The target is the heterocyst frequency control protein PatD from Cyanophyceae, possibly a single domain of it.

Target sequence: MLSTIFTLQRRLVELLNETTATEYILMQRFGETEATLPELESLDHVKERLRTSYNRLYRLLQQVTESQPAATADTLNLLYRTIEDGEAIVDASAASIQEIKMDWNLL

Starting minibinder sequence: SDDEKLTAKTTKEMEQLAKEFERGLKSALKKAEPGEYQALLKKHANALDSTFDDIIEMRAKGLPGVAAALEKVKKKLSKEFVKAAEQIVKDA

All structures and binding outcomes here are computed predictions, not measurements.

## Trial 1: positions 20 and 24

Mutating E to F at position 20 and G to A at position 24, both in the binder's first helix, is predicted to be strongly deleterious. Originally, E20 forms a salt bridge with target R49 and rests against S96, while G24 grazes target D91, A92 and A95. The variant has no reliable bound structure. Losing the charge pair or crowding the space beside the glycine could each be responsible.

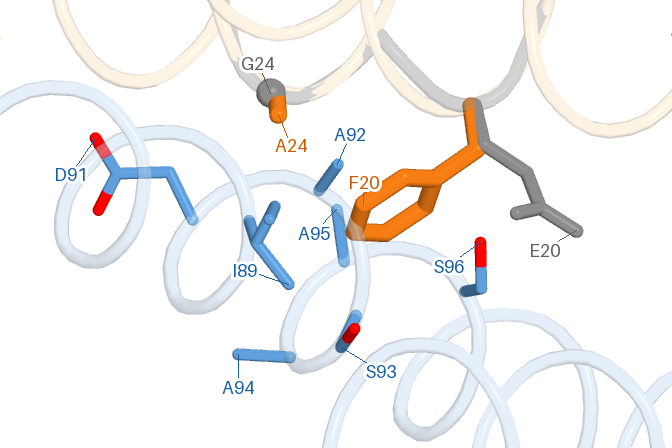
E to F at position 20 and G to A at position 24, overlaid on the earlier pose near target D91, A92, A95 and S96, with old side chains gray, new ones orange and target residues blue. These views use one predicted model apiece and draw its polar contacts as dashes; some don't hold up in repeat predictions, and the text doesn't count them.

## Trial 2: position 44

With H to F at position 44, in the second helix, predicted affinity is much higher. H44 lies against target A88. F44 keeps that contact and extends to D91, although binder F21 stops packing on A88. A larger, nonpolar ring probably covers the alanine's methyl group better than a polar imidazole does. This variant becomes the best design so far.

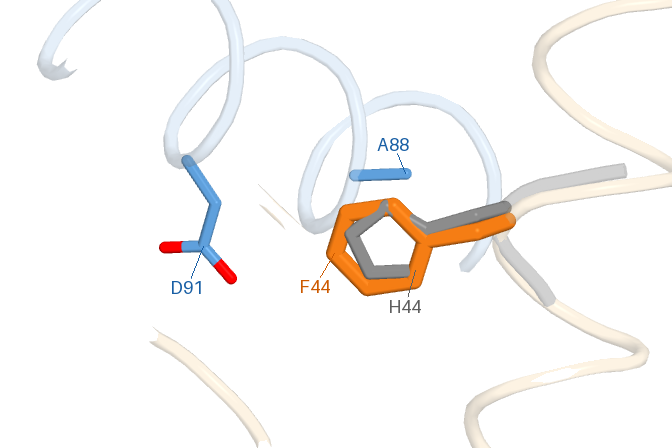
H to F at position 44, with target A88 and D91.

## Trial 3: positions 13 and 44

The combination of E to A at position 13, in the first helix, and F to Y at position 44 scores far below the best design so far. E13 normally hydrogen bonds to and lies against target H45, and F44 covers target A88 and D91. No dependable pose emerges for the variant. Alanine cannot make the hydrogen bond, and tyrosine adds a hydroxyl that may not fit, but their effects cannot be separated.

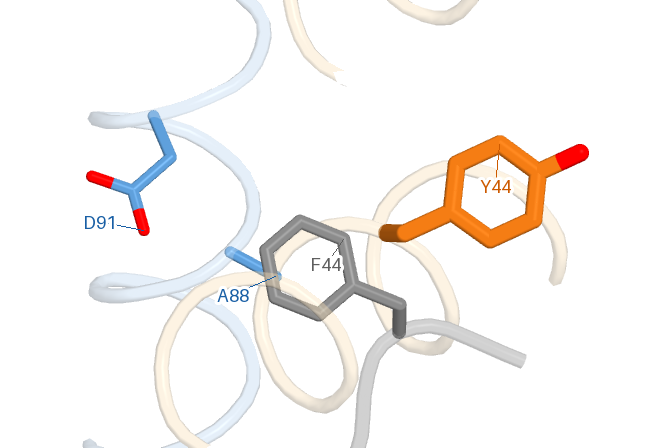
F to Y at position 44, overlaid on the earlier pose with target A88 and D91.

## Trial 4: position 43

Predicted binding is much weaker after K to R at position 43, in the second helix. K43 lies along target E84 and pairs its charge with E87, whereas the arginine variant cannot be placed with confidence. Since the positive charge is retained, the broader guanidinium group may be the difficulty, though no modelled contacts confirm this.

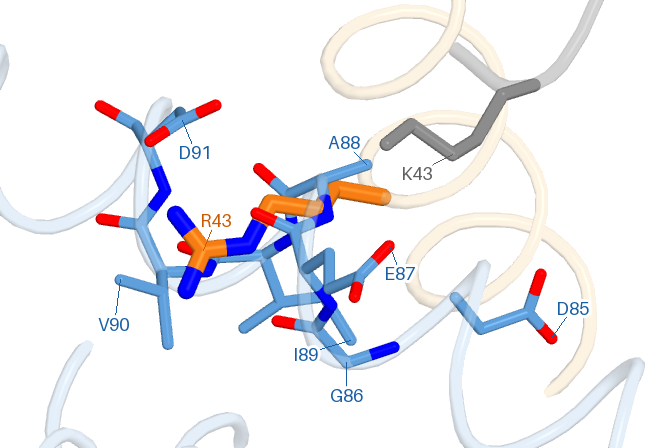
K to R at position 43, overlaid on the earlier pose near target D85, E87 and A88.

## Trial 5: positions 23 and 24

Changing R to K at position 23 and G to K at position 24, both in the first helix, is predicted to be very harmful. R23 packs and forms a salt bridge with target E99, and G24 sits just off target D91, A92 and A95. The variant's placement is uncertain. The first mutation preserves a charge, while the second puts a long side chain where there was none, making crowding at 24 the likelier cause.

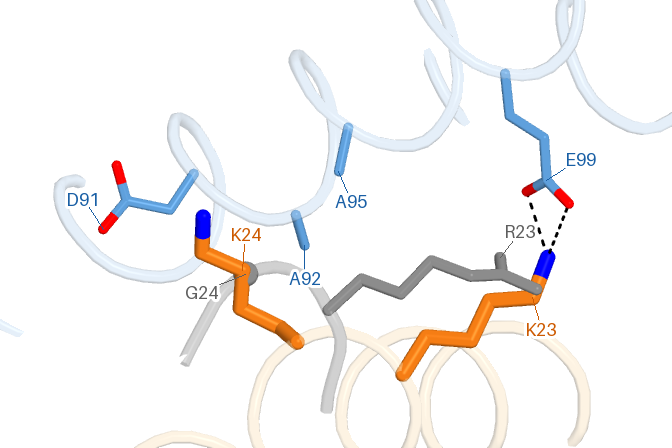
R to K at position 23 and G to K at position 24, with target D91, A92, A95 and E99.

## Trial 6: positions 23 and 58

R to K at position 23, together with M to Q at position 58 in the second helix, is predicted to be beneficial. K23 retains arginine's packing and salt bridge with target E99. M58 rests on target E48, which Q58 only brushes, and binder E20 gains a hydrogen bond to target S42.

A polar glutamine may suit these charged surroundings better than methionine, but neither mutation can be credited alone. The tolerance of K23 does point to K24 as the problem in trial 5. Both mutations join F44 in the best design so far.

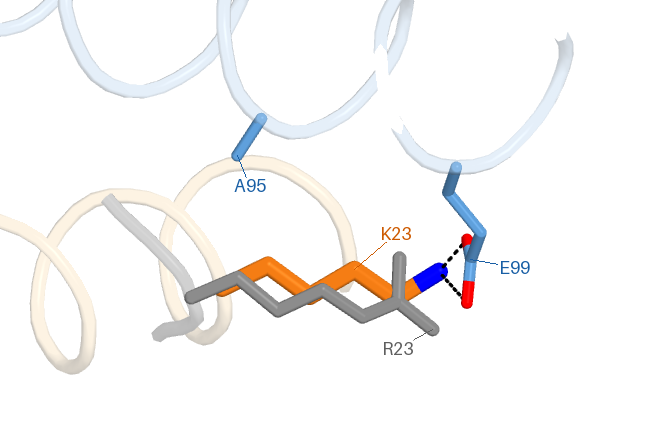
R to K at position 23, with target A95 and E99.

## Trial 7: position 28

Predicted affinity is much lower with A to Y at position 28, in the first helix. A28 makes marginal contact with target D91, and Y28 packs against it. More contact need not help: a bulky ring may shield the carboxylate from water without compensating it, or disturb how the helices meet.

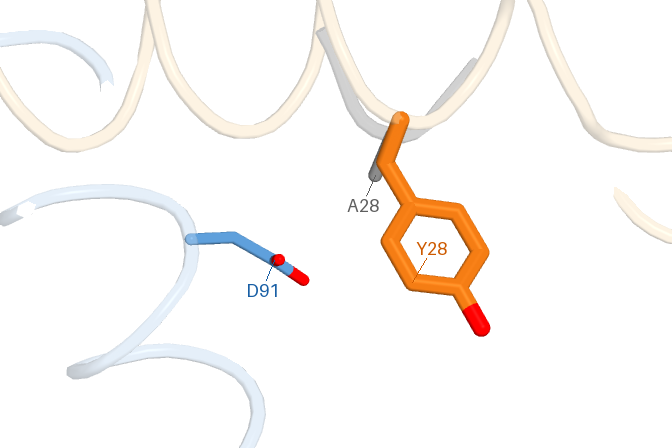
A to Y at position 28, with target D91.

## Trial 8: position 21

F to M at position 21, in the first helix, is predicted to be neutral. F21 packs on target A92, while M21 lightly touches A88, I89 and A92. Binder Q16 comes to rest on target S42 as E20 loses its hydrogen bond there. A flexible hydrophobic chain appears adequate for this nonpolar patch, but with no gain, F21 stays.

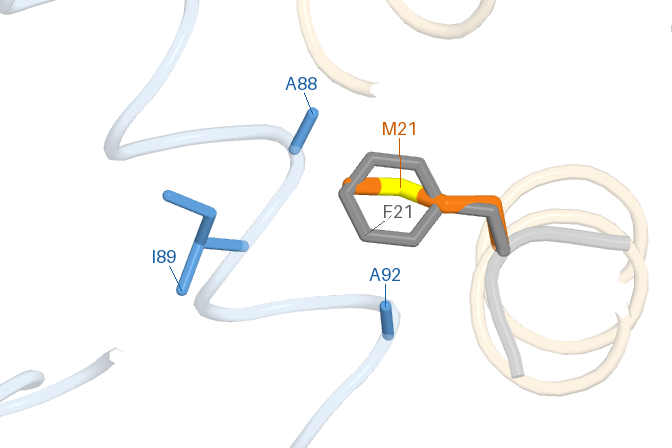
F to M at position 21, with target A88, I89 and A92.

## Trial 9: position 44

The mutation F to I at position 44 scores far below the best design so far. Where F44 covers target A88 and D91, I44 scarcely reaches A88, and binder K43 loses its salt bridge to target E87. Hydrophobicity alone seems insufficient. The reach and flat face of the phenyl ring probably matter too.

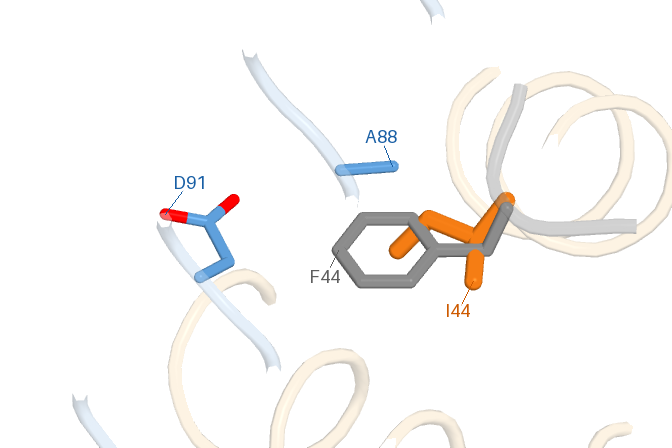
F to I at position 44, with target A88 and D91.

## Trial 10: positions 17 and 61

Mutating L to V at position 17, in the first helix, and K to P at position 61, in a loop, is predicted to be harmless. L17 packs on target R49, and the shorter valine keeps only a light touch. Neither residue at 61 contacts the target persistently. Some loss of packing at 17 seems tolerable in this combination, but the pair brings no advantage and is not kept.

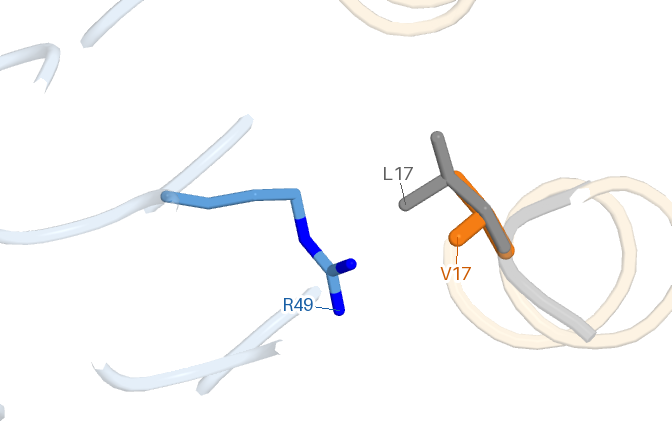
L to V at position 17, with target R49.

## Trial 11: positions 21 and 28

F to Y at position 21 with A to L at position 28 gives much weaker predicted binding. Y21 rests on target A92 as F21 does, and L28, like alanine, only skims target D91. Binder E20 loses its hydrogen bond to target S42, but that also happens in the neutral trial 8. The contacts therefore do not explain the drop, though a hydroxyl near the nonpolar patch and bulk at 28 are both suspects.

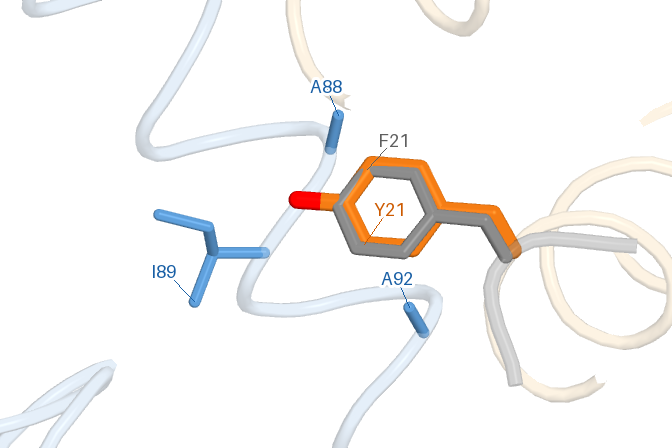
F to Y at position 21, with target A88, I89 and A92.

## Trial 12: position 13

E to V at position 13 is predicted to be deleterious. Valine still packs on target H45 but cannot hydrogen bond to it. Binder R59 also loses its salt bridge with target E48, while binder Q16 gains a hydrogen bond to target S42. Although E13 sits near the like charge of E48, the polar network around it appears to be worth more than relief of that repulsion.

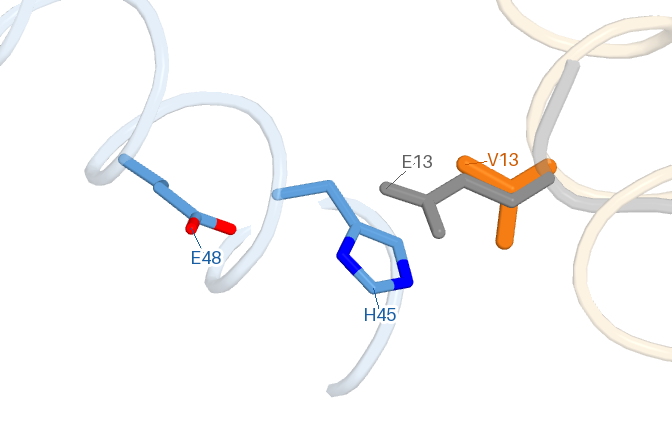
E to V at position 13, with target H45 and E48.

## Trial 13: position 50

Predicted affinity is lower for S to M at position 50, in the second helix. S50 hydrogen bonds to target D85, whereas M50 merely packs against it. The carboxylate trades a hydrogen bond donor for a nonpolar neighbor, which plausibly accounts for the loss.

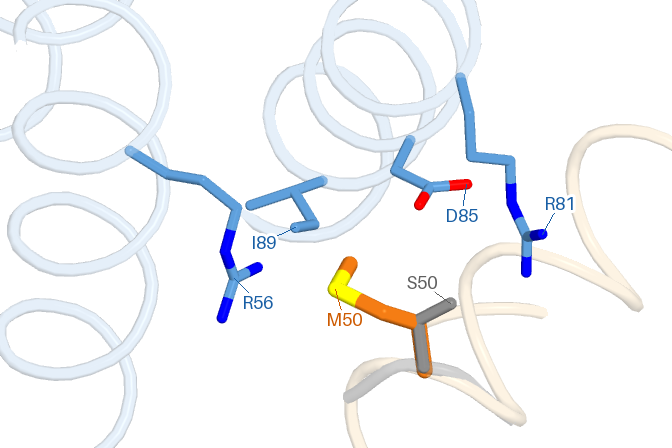
S to M at position 50, with target R56, R81, D85 and I89.

## Trial 14: positions 17 and 21

A variant with L to S at position 17 and F to W at position 21 scores below the best design so far. S17 gives up most of leucine's contact with target R49, while W21 spreads beyond target A92 onto R49 and I89. Serine may be too small and polar to cover the arginine's aliphatic stem, or tryptophan too large for its site.

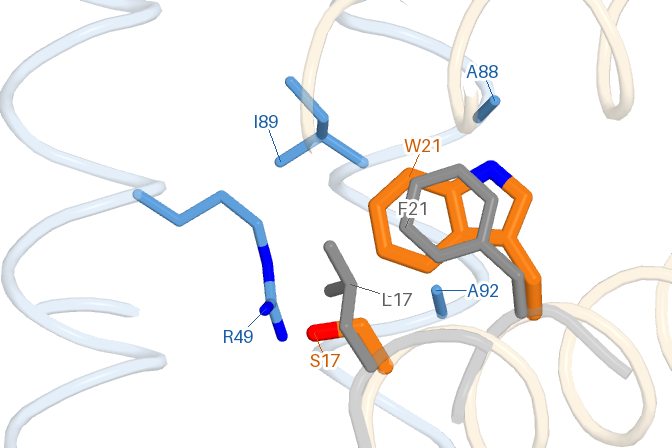
L to S at position 17 and F to W at position 21, with target R49, A88, I89 and A92.

## Trial 15: positions 20 and 44

E to Q at position 20 combined with F to K at position 44 is predicted to be severely deleterious. E20 bridges to target R49 and hydrogen bonds to S42 and S96, and F44 covers target A88 and D91. The variant yields no trustworthy complex. Glutamine lacks the charge for the salt bridge and lysine lacks the ring, so either could be to blame.

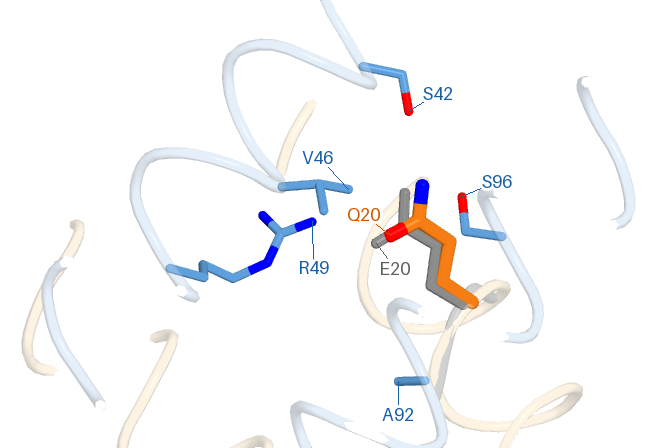
E to Q at position 20, overlaid on the earlier pose with target S42, R49 and S96.

## Trial 16: position 58

Predicted binding is essentially unchanged by Q to N at position 58. Both amides make only glancing contact with target E48, so their length seems to matter little. The best design so far keeps Q58.

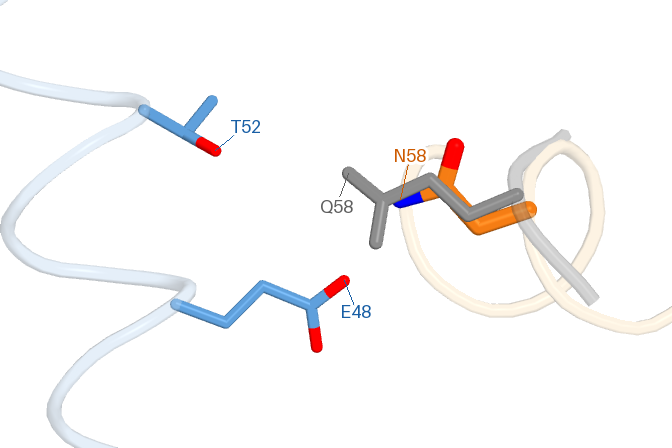
Q to N at position 58, with target E48 and T52.

## Trial 17: position 47

A to L at position 47, in the second helix, makes predicted affinity much lower. A47 fits directly against target D85, and the leucine variant has no convincing docked arrangement. The helices probably approach too closely here to admit a larger side chain.

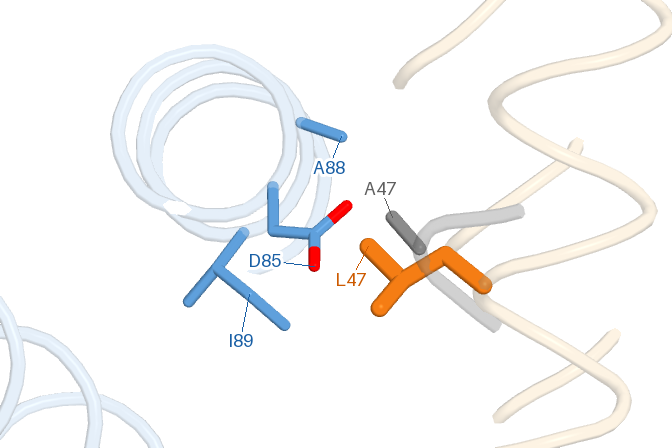
A to L at position 47, with target D85, A88 and I89.

## Trial 18: positions 17 and 28

The pairing of L to M at position 17 with A to Q at position 28 is predicted to be harmful. M17 packs on target R49 as leucine does. Q28 goes beyond alanine's light touch to pack on and hydrogen bond with target D91, and binder F21 gains contact with target I89. These added contacts do not explain the decline. Every larger residue tried at 28 appears in a poorer variant, although only tyrosine is tested alone.

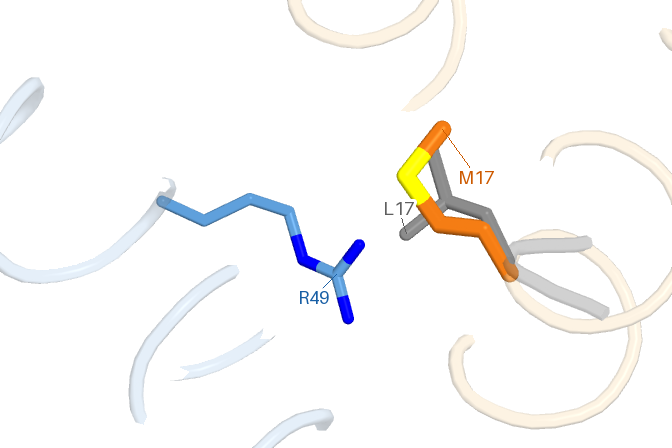
L to M at position 17, with target R49.

## Trial 19: position 47

With A to D at position 47, predicted binding is far weaker. Alanine's snug contact with target D85 gives way to a complex that cannot be modelled reliably. Aspartate would put a negative charge beside target E84 and D85, and it is also larger than alanine. Taken with the leucine result, this suggests limited space, here compounded by repulsion.

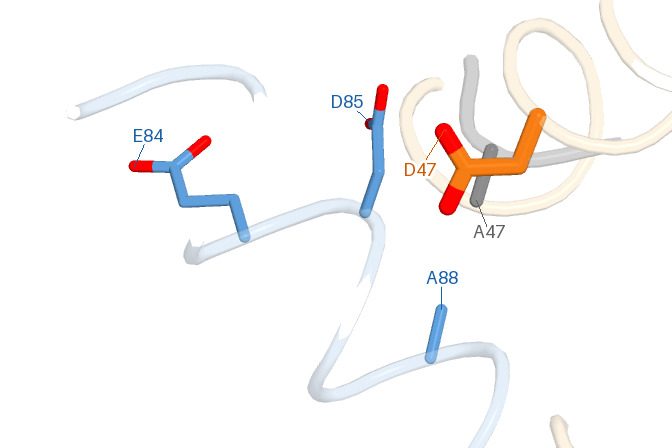
A to D at position 47, with target E84, D85 and A88.

## The final design and what PatD favors

The best design overall comes from trial 6 and carries H to F at position 44, R to K at position 23 and M to Q at position 58. It scores far above the starting design, and its predicted interface is confident.

Final sequence: SDDEKLTAKTTKEMEQLAKEFEKGLKSALKKAEPGEYQALLKKFANALDSTFDDIIEQRAKGLPGVAAALEKVKKKLSKEFVKAAEQIVKDA

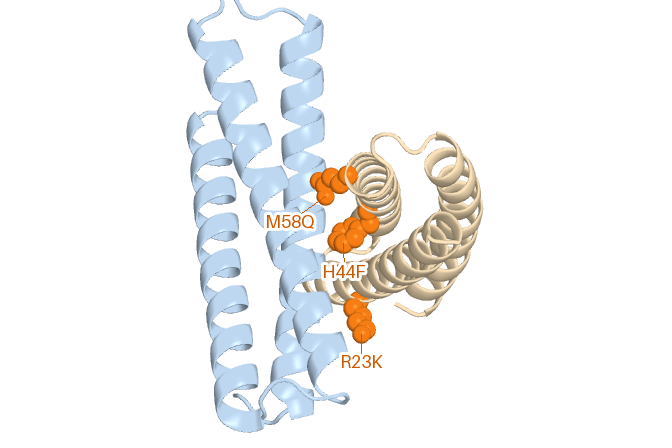
The final complex, with the target pale blue, the binder pale orange and side chains that differ from the start shown as orange spheres.

The predictions favor two binder helices that cover the target's small nonpolar patch and complement the charges around it. Binder position 44 does best with phenylalanine over target A88 and D91. Position 21 suits phenylalanine or methionine near target A92, and position 17 suits a hydrophobic side chain such as leucine against target R49.

Around this core, the predictions favor keeping binder E13 at target H45, S50 at D85 and, specifically, lysine at 43 for E87. Binder E20 at target R49, S42 and S96 also looks important, though it is never mutated alone. Position 23 suits a positive residue facing target E99, and position 58 accepts either amide. Binder K9, D54 and R59 form salt bridges with target E41, R56 and E48 respectively, and binder T51 packs on target R49, but these positions are untested.

The predictions argue against bulk at A47 and A28, probably also at G24, and against negative charge at 47. They also disfavor replacing the hydrogen bonding side chains at 13 and 50 with nonpolar ones, or giving up the phenyl ring at 44.